# Tuning a nanobody against an NlpC/P60 domain

The surface this nanobody covers, on an NlpC/P60 domain-containing protein, has two characters. Strands rich in leucine and isoleucine form a greasy patch, while a neighbouring helix and loops offer acidic side chains and backbone groups for hydrogen bonding.

Target sequence: MKLTIGERIANAACEWLGTPYQNNAMVKGKGVDCSYLLVAAVVDSGLMNIADFNIENYSNEWHLHRSEEKYLKYVKQVADEVPFDDLRIGDFLLYQYGRCISHGAIYIGNNLVIHAFVDLGVILSSIDDVLFYDAKGKSRLRAVYRFRKGGK

Starting nanobody: QVQLQESGGGLVQPGGSLRLSCAASGFTDVVLSQSWVRQAPGEGREWVSDIFWIGGATFYADSVKGRFTIARDNVKNTLYLLMDSLKSDDTAVYYCAREEVPVGGRGERIKHWGQGTQVTVSS

Backbone model:
């Protein structure tokens, strides 16, 4: 059996389906937020250890109480930006809600993403879902990132 | 709700081959994985093989590795188990299973089972 790196990430994320949403949590079946789902997928896939995310420094960044700074910081540690029209399974899709990037999802193929969403927990959504568009019909997608093997 | 129907079982001599099929019908959600599980007389269920939706990764129990092949046909919505070099120890009722999850709803994973098909390996 041989999976791509992105497929390993996507499969690991899918094991979290149904986990309730909870800010600053990463406990499968009990609670997770959108940025910690990313961390969980990369760690559970065997690509990185939890220590590699420097969780102690993450906790010490108490001024980062909005998920946009937290999400982008973690994504940039492990992934490189890629074009919107070259989506691959395992890619991280970053969305703007409000003034900055504050939500993320993992592409799992077939026009679907997995993400932890407030009040719904870890769910599957179509990339075309109204959740990802503002009231004027404009896409909230701002960036796509792809995991960099070995920190690259 | 999806319904799963196994077929292709039967009586075969040791060393023989069979192909099991599992046809899915009815409403389906996103399929995360599909599996074969068997149960010999007087024993518990034994996992045989999985195939995962993402990447099509396949996994096999050690007892069948190298002899059995799991495959799927997404157009026909059918799962297969190709069984070669059959042994008397392979005698069992074979069940297919699949795990699904809805799009846009709660992320609850639901496992569905077929009714089973009998495989008997006997001289």
């Amino acid at each position: 059996m041989k999976l791509t790196i992105g497929e390993r990430i996507a499969n690991a994320a899918c094991e979290w389906l149904g986990t309730p949403y909870q800010n600053n949590a990463m406990v499968k079946g009990k609670g997770v937020d959108c940025s910690y789902l990313l961390v969980a997928a990369v760690v559970d896939s065997g690509l990185m250890n939890i220590a590699d995310f420097n969780i102690e420094n993450y906790s010490n960044e108490w001024h980062l109480h909005r998920s946009e700074e937290k999400y982008l910081k973690y994504v940039k540690q492990v992934a490189d930006e890629v074009p919107f029209d070259d989506l691959r399974i395992g890619d991280f899709l970053l969305y703007q809600y409000g003034r900055c990037i504050s939500h993320g999802a993992i592409y799992i193929g077939n026009n679907l993403v997995i993400h932890a969403f407030v009040d719904l927990g870890v769910i599957l959504s179509s990339i075309d879902d109204v959740l990802f568009y503002d009231a004027k019909g404009k896409s909230r997608l701002r960036a796509v990132y792809r995991f960099r093997k070995g920190g690259k | 709700q999806v319904q799963l129907q196994e077929s292709g079982g039967g009586l075969v001599q040791p060393g023989g081959s069979l192909r099991l099929s599992c046809a899915a019908s009815g409403f389906t959600d996103v399929v995360l994985s599909q599996s074969w599980v068997r149960q010999a007389p007087g024993e518990g269920r034994e996992w045989v093989s999985d195939i995962f939706w993402i990447g099509g990764a396949t996994f096999y129990a050690d007892s069948v590795k190298g002899r059995f092949t799991i495959a799927r046909d997404n157009v026909k919505n059918t799962l297969y188990l190709l069984m070669d070099s059959l042994k008397s120890d392979d005698t069992a009722v074979y069940y297919c299973a699949r795990e699904e999850v809805p799009v846009g709803g709660r992320g609850e994973r639901i496992k569905h089972w077929g009714q089973g098909t009998q495989v008997t390996v006997s001289s």

Every binding verdict here is computed from predicted structures, with nothing measured. Each variant is built on, and compared with, the best design so far, called the template. Residues belong to the binder unless marked as the target's, and numbering is sequential, not by an antibody scheme.

## 1. V103Y

V103 in CDR3 rests against target L112 and S125. Is the binder predicted to attach better after V103Y?

Result: No, far less well. No reliable binding pose emerges, perhaps because the ring is too bulky here.

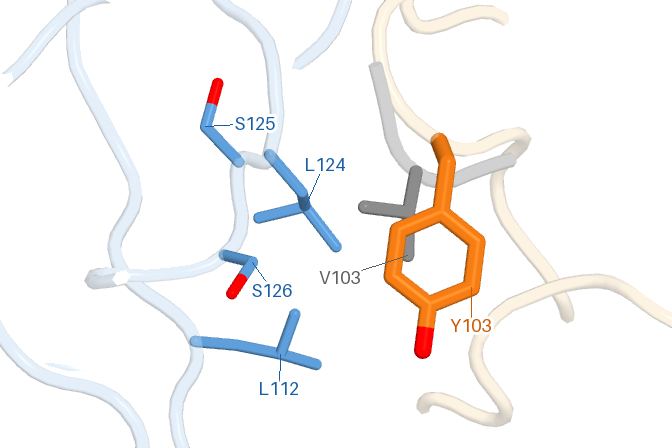
V103Y near target L112, L124 and S125, with the old side chain gray, the new one orange and target residues blue. Throughout, dashed lines are the polar contacts of just the one model drawn; the text counts only contacts that most of the models share.

## 2. G55D+A57V

In CDR2, G55 grazes target L3 and E7, and A57 leans on target L3. Is predicted binding gained or reduced with G55D+A57V?

Result: Greatly reduced, with no dependable pose. Aspartate may repel target E7, or valine may crowd target L3.

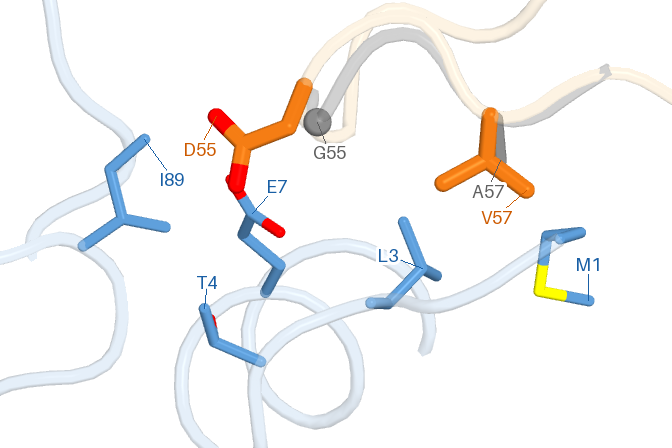
G55D+A57V laid onto the template's pose, near target L3 and E7.

## 3. V103Y+G107Y

V103 contacts target L112 and S125, while G107, also in CDR3, skims target L17, G18, V122 and I123. Would V103Y+G107Y strengthen modelled binding?

Result: No, it would weaken sharply, leaving the pose uncertain. V103Y does this alone, so the second tyrosine's role is unclear.

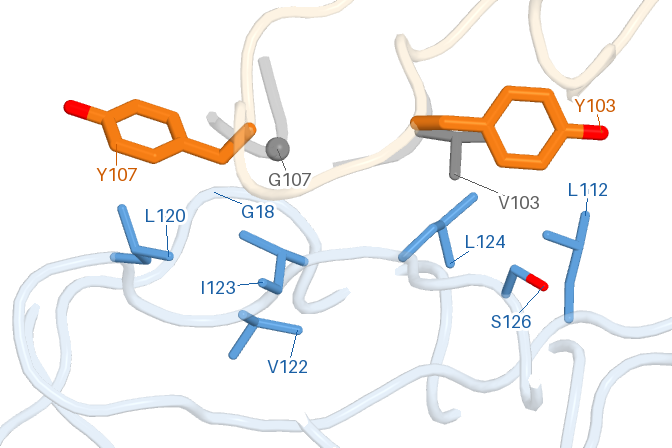
V103Y+G107Y among target G18, L112, V122 and L124.

## 4. G55K+R106M

G55 brushes target L3 and E7, and R106 in CDR3 hydrogen-bonds to the backbone of target D119. Is predicted binding preserved in G55K+R106M?

Result: No, it falls steeply, and no convincing complex forms. Methionine's side chain cannot donate that hydrogen bond, though lysine may share the blame.

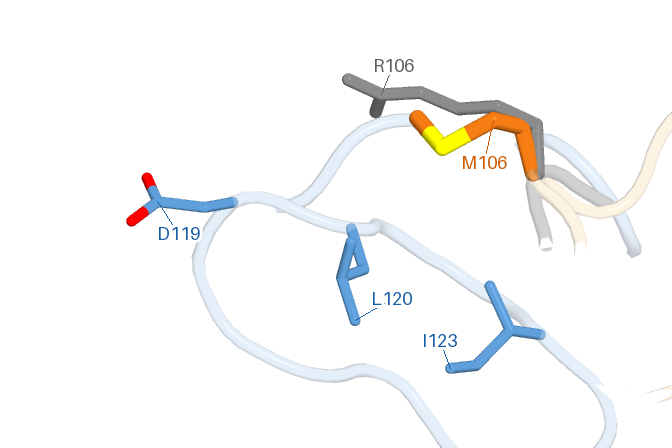
R106M beside target D119, L120 and I123.

## 5. A57Y

A57 sets its methyl group against target L3. True or false: A57Y strengthens predicted binding?

Result: False; it gets much weaker. The binder cannot be placed reliably, which suggests little room for a ring.

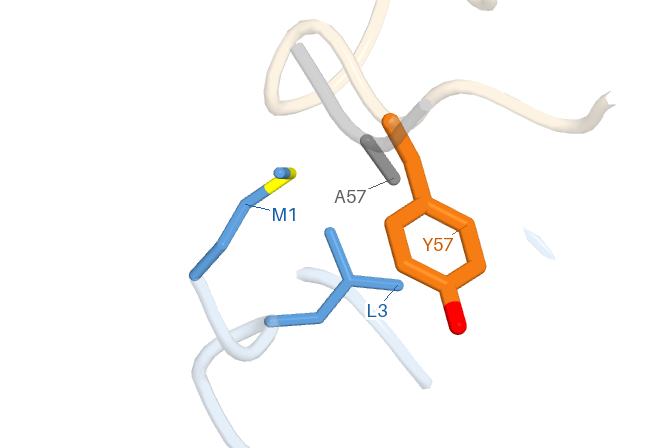
A57Y beside target M1 and L3.

## 6. I54L+R109G

I54 in CDR2 nestles among target E7, A10, N11 and I108, with a backbone hydrogen bond to that asparagine. R109 in CDR3 forms a salt bridge with target E15 and touches target L17. Is I54L+R109G harmful or helpful to computed binding?

Result: Very harmful, apparently, with no trustworthy pose. Removing the charge is a plausible cause, but leucine's different branching could also matter.

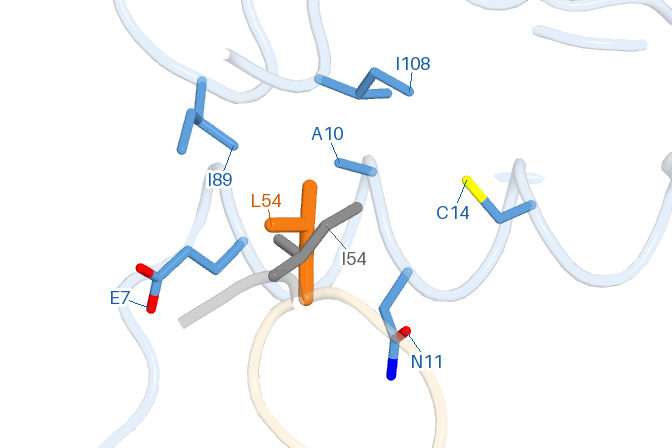
I54L among target E7, A10, N11 and I108.

## 7. A57L+V103D

A57 meets target L3, and V103 meets target L112 and S125. Is the binder expected to attach better after A57L+V103D?

Result: No, much less well, and its placement is unresolved. Burying a charge beside target L112 is probably costly, and leucine may overfill position 57.

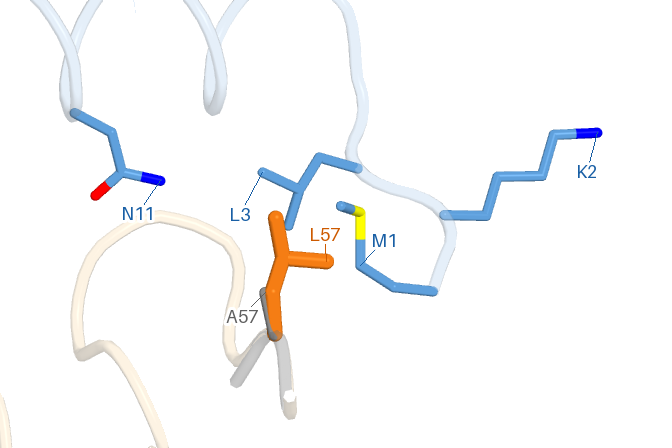
A57L laid onto the template's pose, near target M1, K2 and L3.

## 8. W53Y+T58V

In CDR2, W53 lies against target I108 and N110, while T58 just reaches target M1. Is modelled binding gained or reduced with W53Y+T58V?

Result: Reduced. Y53 only grazes target N110, and V58 makes no lasting contact. The smaller ring likely covers less hydrophobic surface, although neither replacement is tested alone.

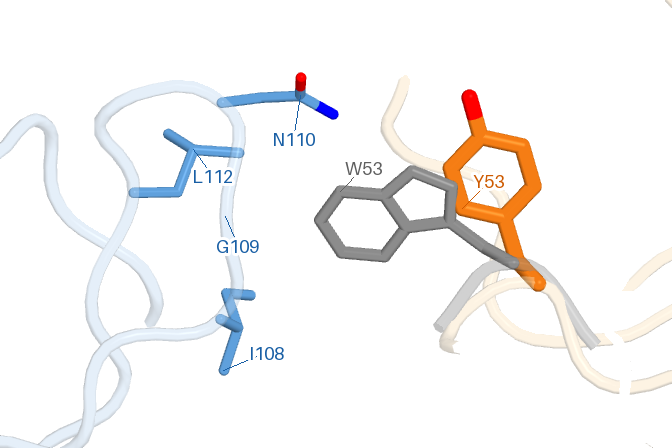
W53Y near target I108, N110 and L112.

## 9. V103L

V103 sits against target L112 and S125. If the binder carried V103L, would predicted binding get stronger?

Result: Yes, it would, and V103L enters the template. L103 contacts target L112 and L124, although G104 loses its backbone hydrogen bond to target L124. Leucine seems to add hydrophobic reach without tyrosine's bulk or aspartate's charge.

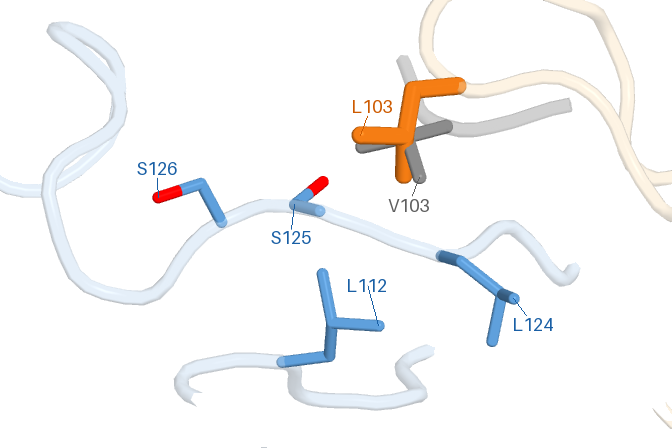
V103L beside target L112, L124 and S125.

## 10. R106I+G107Q

R106 bonds to the backbone of target D119, and G107 now shares a backbone hydrogen bond with target G18. Is computed binding preserved in R106I+G107Q?

Result: No, it is greatly reduced, with no credible pose. The pair may disrupt the loop's hold on the target backbone.

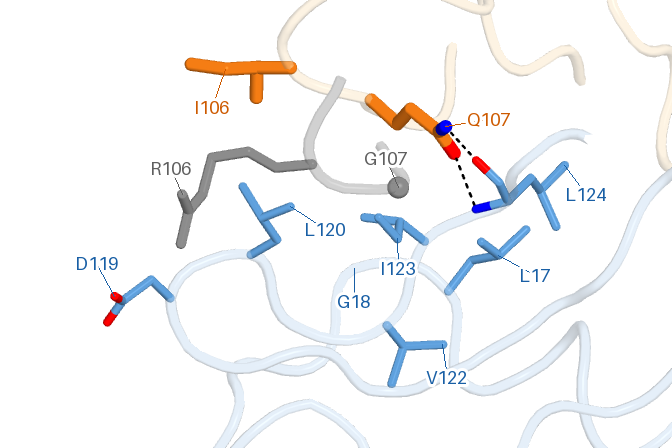
R106I+G107Q near target G18, D119 and V122.

## 11. F52K

F52 in CDR2 has no consistent contact with the target. True or false: F52K strengthens predicted binding?

Result: True, it improves, and the template takes on F52K. K52 lightly touches target N11 and E15, so attraction to the acidic glutamate is a reasonable explanation.

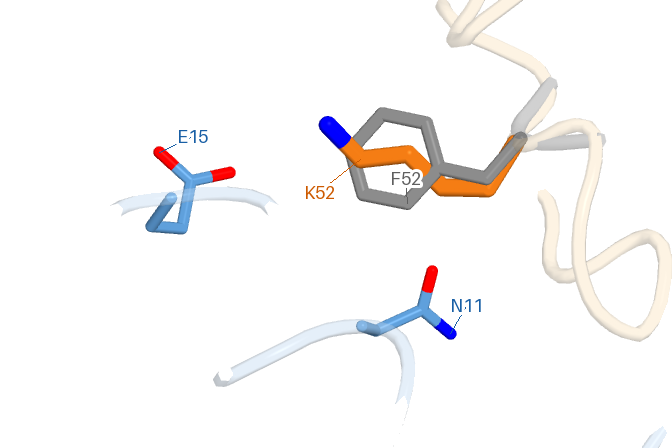
F52K near target N11 and E15.

## 12. G107Y

G107 pairs its backbone with that of target G18. Is G107Y harmful or helpful to modelled binding?

Result: Very harmful, apparently. Y107 presses against target L17 and G18, but the backbone bond disappears, along with R106's bond to target D119 and R109's salt bridge to target E15. Accommodating the ring probably shifts the loop.

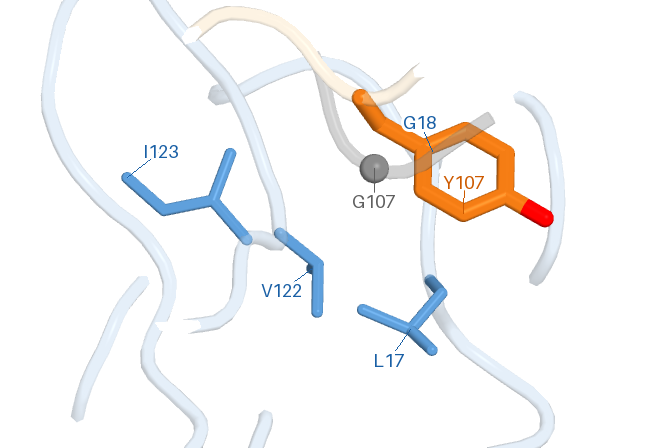
G107Y beside target L17, G18, V122 and I123.

## 13. G107M+R109L

G107 bonds to target G18, and R109 pairs with target E15. Is the binder predicted to attach better after G107M+R109L?

Result: No, far less well, without a settled pose. Greasy side chains seem poor substitutes for a close backbone approach and a charge pair.

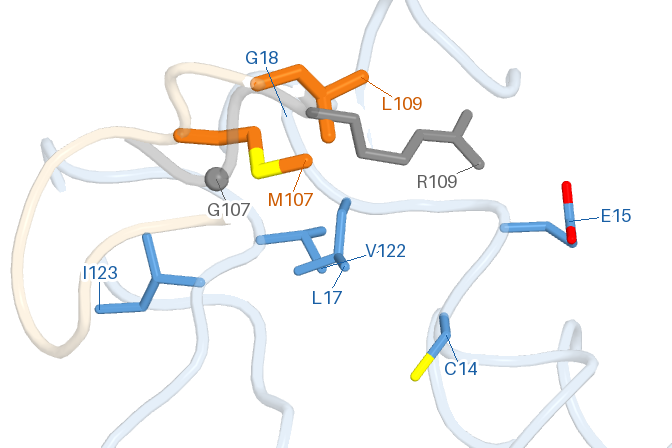
G107M+R109L near target E15, L17 and G18.

## 14. R109Y

R109 offers its positive charge to target E15. Is predicted binding gained or reduced with R109Y?

Result: Greatly reduced. Y109 rests on target L17, but the salt bridge is gone. This lone replacement suggests that hydrophobic contact cannot make up for the charge.

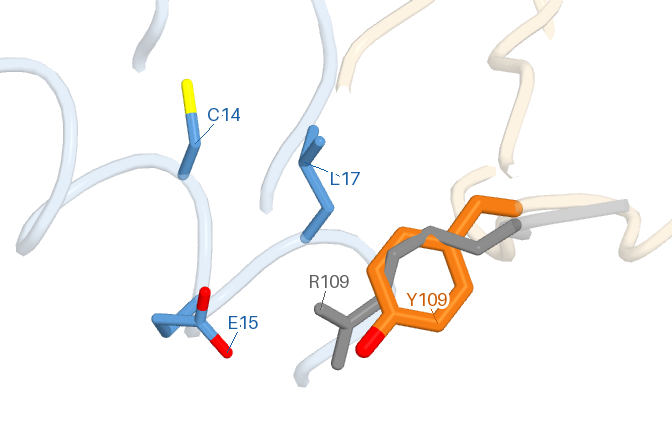
R109Y beside target C14, E15 and L17.

## 15. Q34M+G56S

Neither Q34 in CDR1 nor G56 in CDR2 keeps in contact with the target. Would Q34M+G56S make computed binding stronger?

Result: Yes, it would, and both replacements join the template. Neither new residue touches the target steadily, so the contacts do not explain the gain or show which one matters.

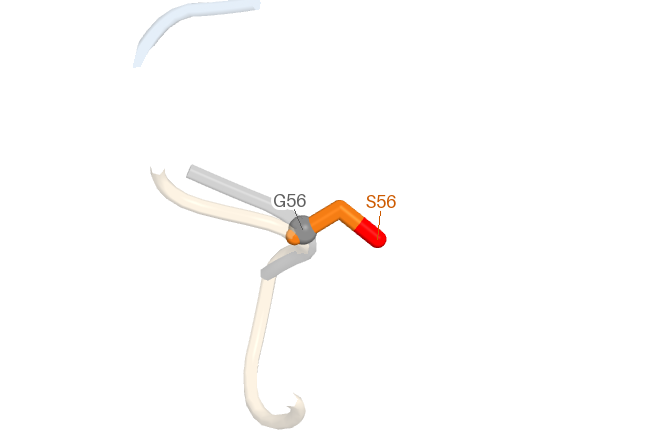
G56S, with no target residue close enough to draw.

## 16. L103I+G107Y

L103 now touches target L112, L124 and S125, and G107 bonds to target G18. Is predicted binding preserved in L103I+G107Y?

Result: No, it is reduced. I103 keeps target L112 and S125, and G104 regains its backbone bond to target L124. Y107 meets target L17 and G18, but the bonds to target G18 and D119 and R109's salt bridge vanish. These losses match G107Y alone, making tyrosine the likelier cause.

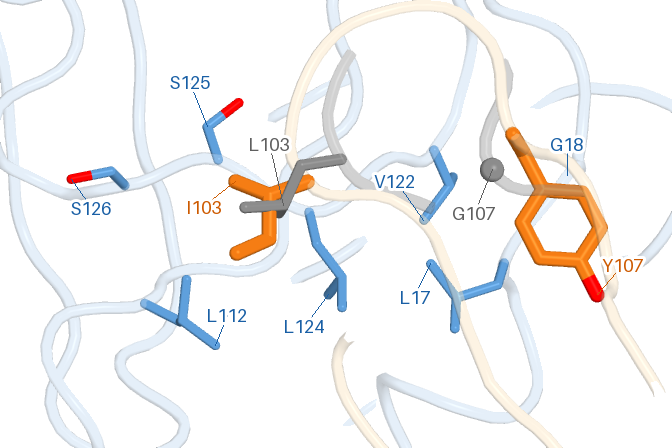
L103I+G107Y among target L17, G18, L112 and S125.

## 17. L32F

L32 in CDR1 lies against target L17. True or false: L32F strengthens modelled binding?

Result: False; it gets weaker. F32 reaches target C14 as well as L17, but G107 loses its bond to target G18. The larger side chain may nudge CDR3 aside.

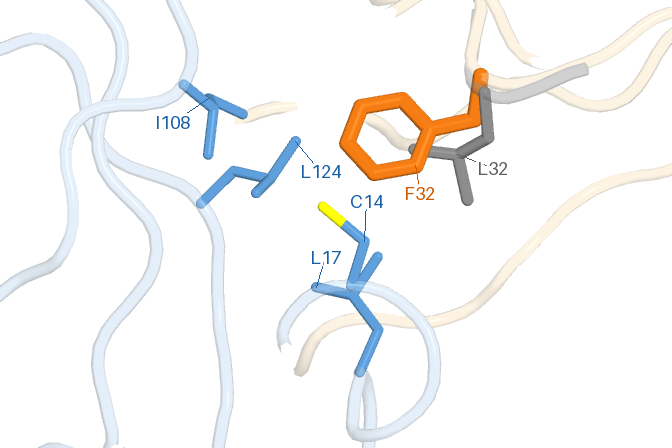
L32F near target C14, L17, I108 and L124.

## 18. G55V+R106H

G55 skims target M1, L3 and E7, and R106 bonds to target D119. Is G55V+R106H harmful or helpful to predicted binding?

Result: Very harmful, apparently. V55 contacts target L3, E7 and N11, while H106 trades the hydrogen bond for contact with target L120. I54 loses target E7 and A10 and its bond to target N11. Valine may displace CDR2, though either replacement could drive the decline.

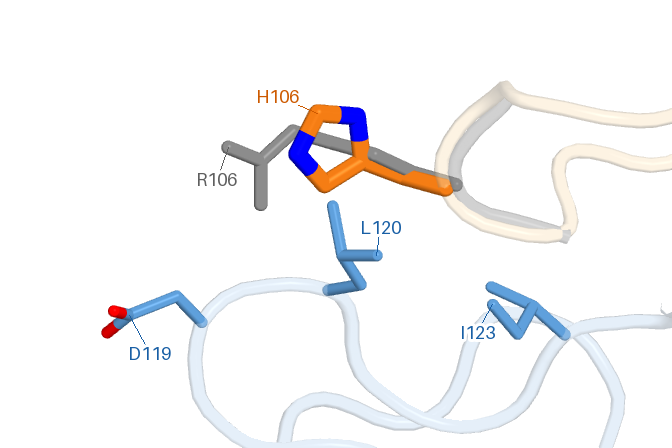
R106H beside target D119, L120 and I123.

## What this target wants

The best design carries Q34M+F52K+G56S+V103L. It is predicted to bind far better than the start, with a confidently modelled interface.

Final sequence: QVQLQESGGGLVQPGGSLRLSCAASGFTDVVLSMSWVRQAPGEGREWVSDIKWIGSATFYADSVKGRFTIARDNVKNTLYLLMDSLKSDDTAVYYCAREEVPLGGRGERIKHWGQGTQVTVSS

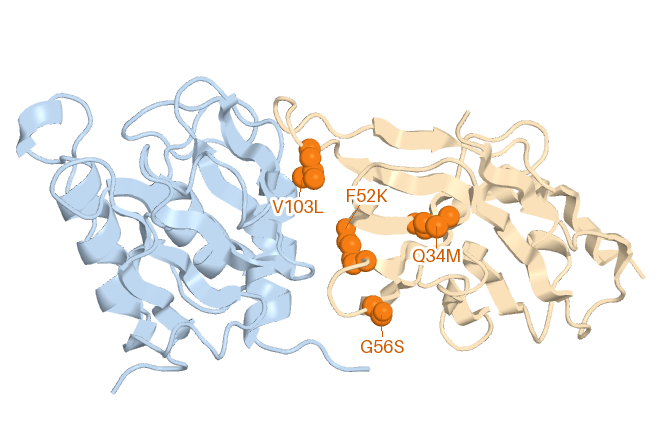
The final complex, with the target pale blue, the binder pale orange and the changed side chains as orange spheres.

The predictions favor medium-sized aliphatic side chains over the hydrophobic patch. V30, L32, V101 and L103 together cover target L17, L112 and L124, with leucine the best residue tried at 103. I54 sits between the target's helix and its I89 and I108, and small A57 meets target L3.

They also favor positive charge near target E15, where K52 and R109 both form salt bridges in the final model. Arginine at 106 and glycine at 107 hold the target backbone at D119 and G18.

The models argue against tyrosine at 57, 103, 107 or 109 and phenylalanine at 32. Keeping W53, G55 and R106 also looks prudent, though each is only replaced alongside another residue. On this surface, new hydrophobic contact is not expected to pay when it costs the polar links to target E15, G18 or D119.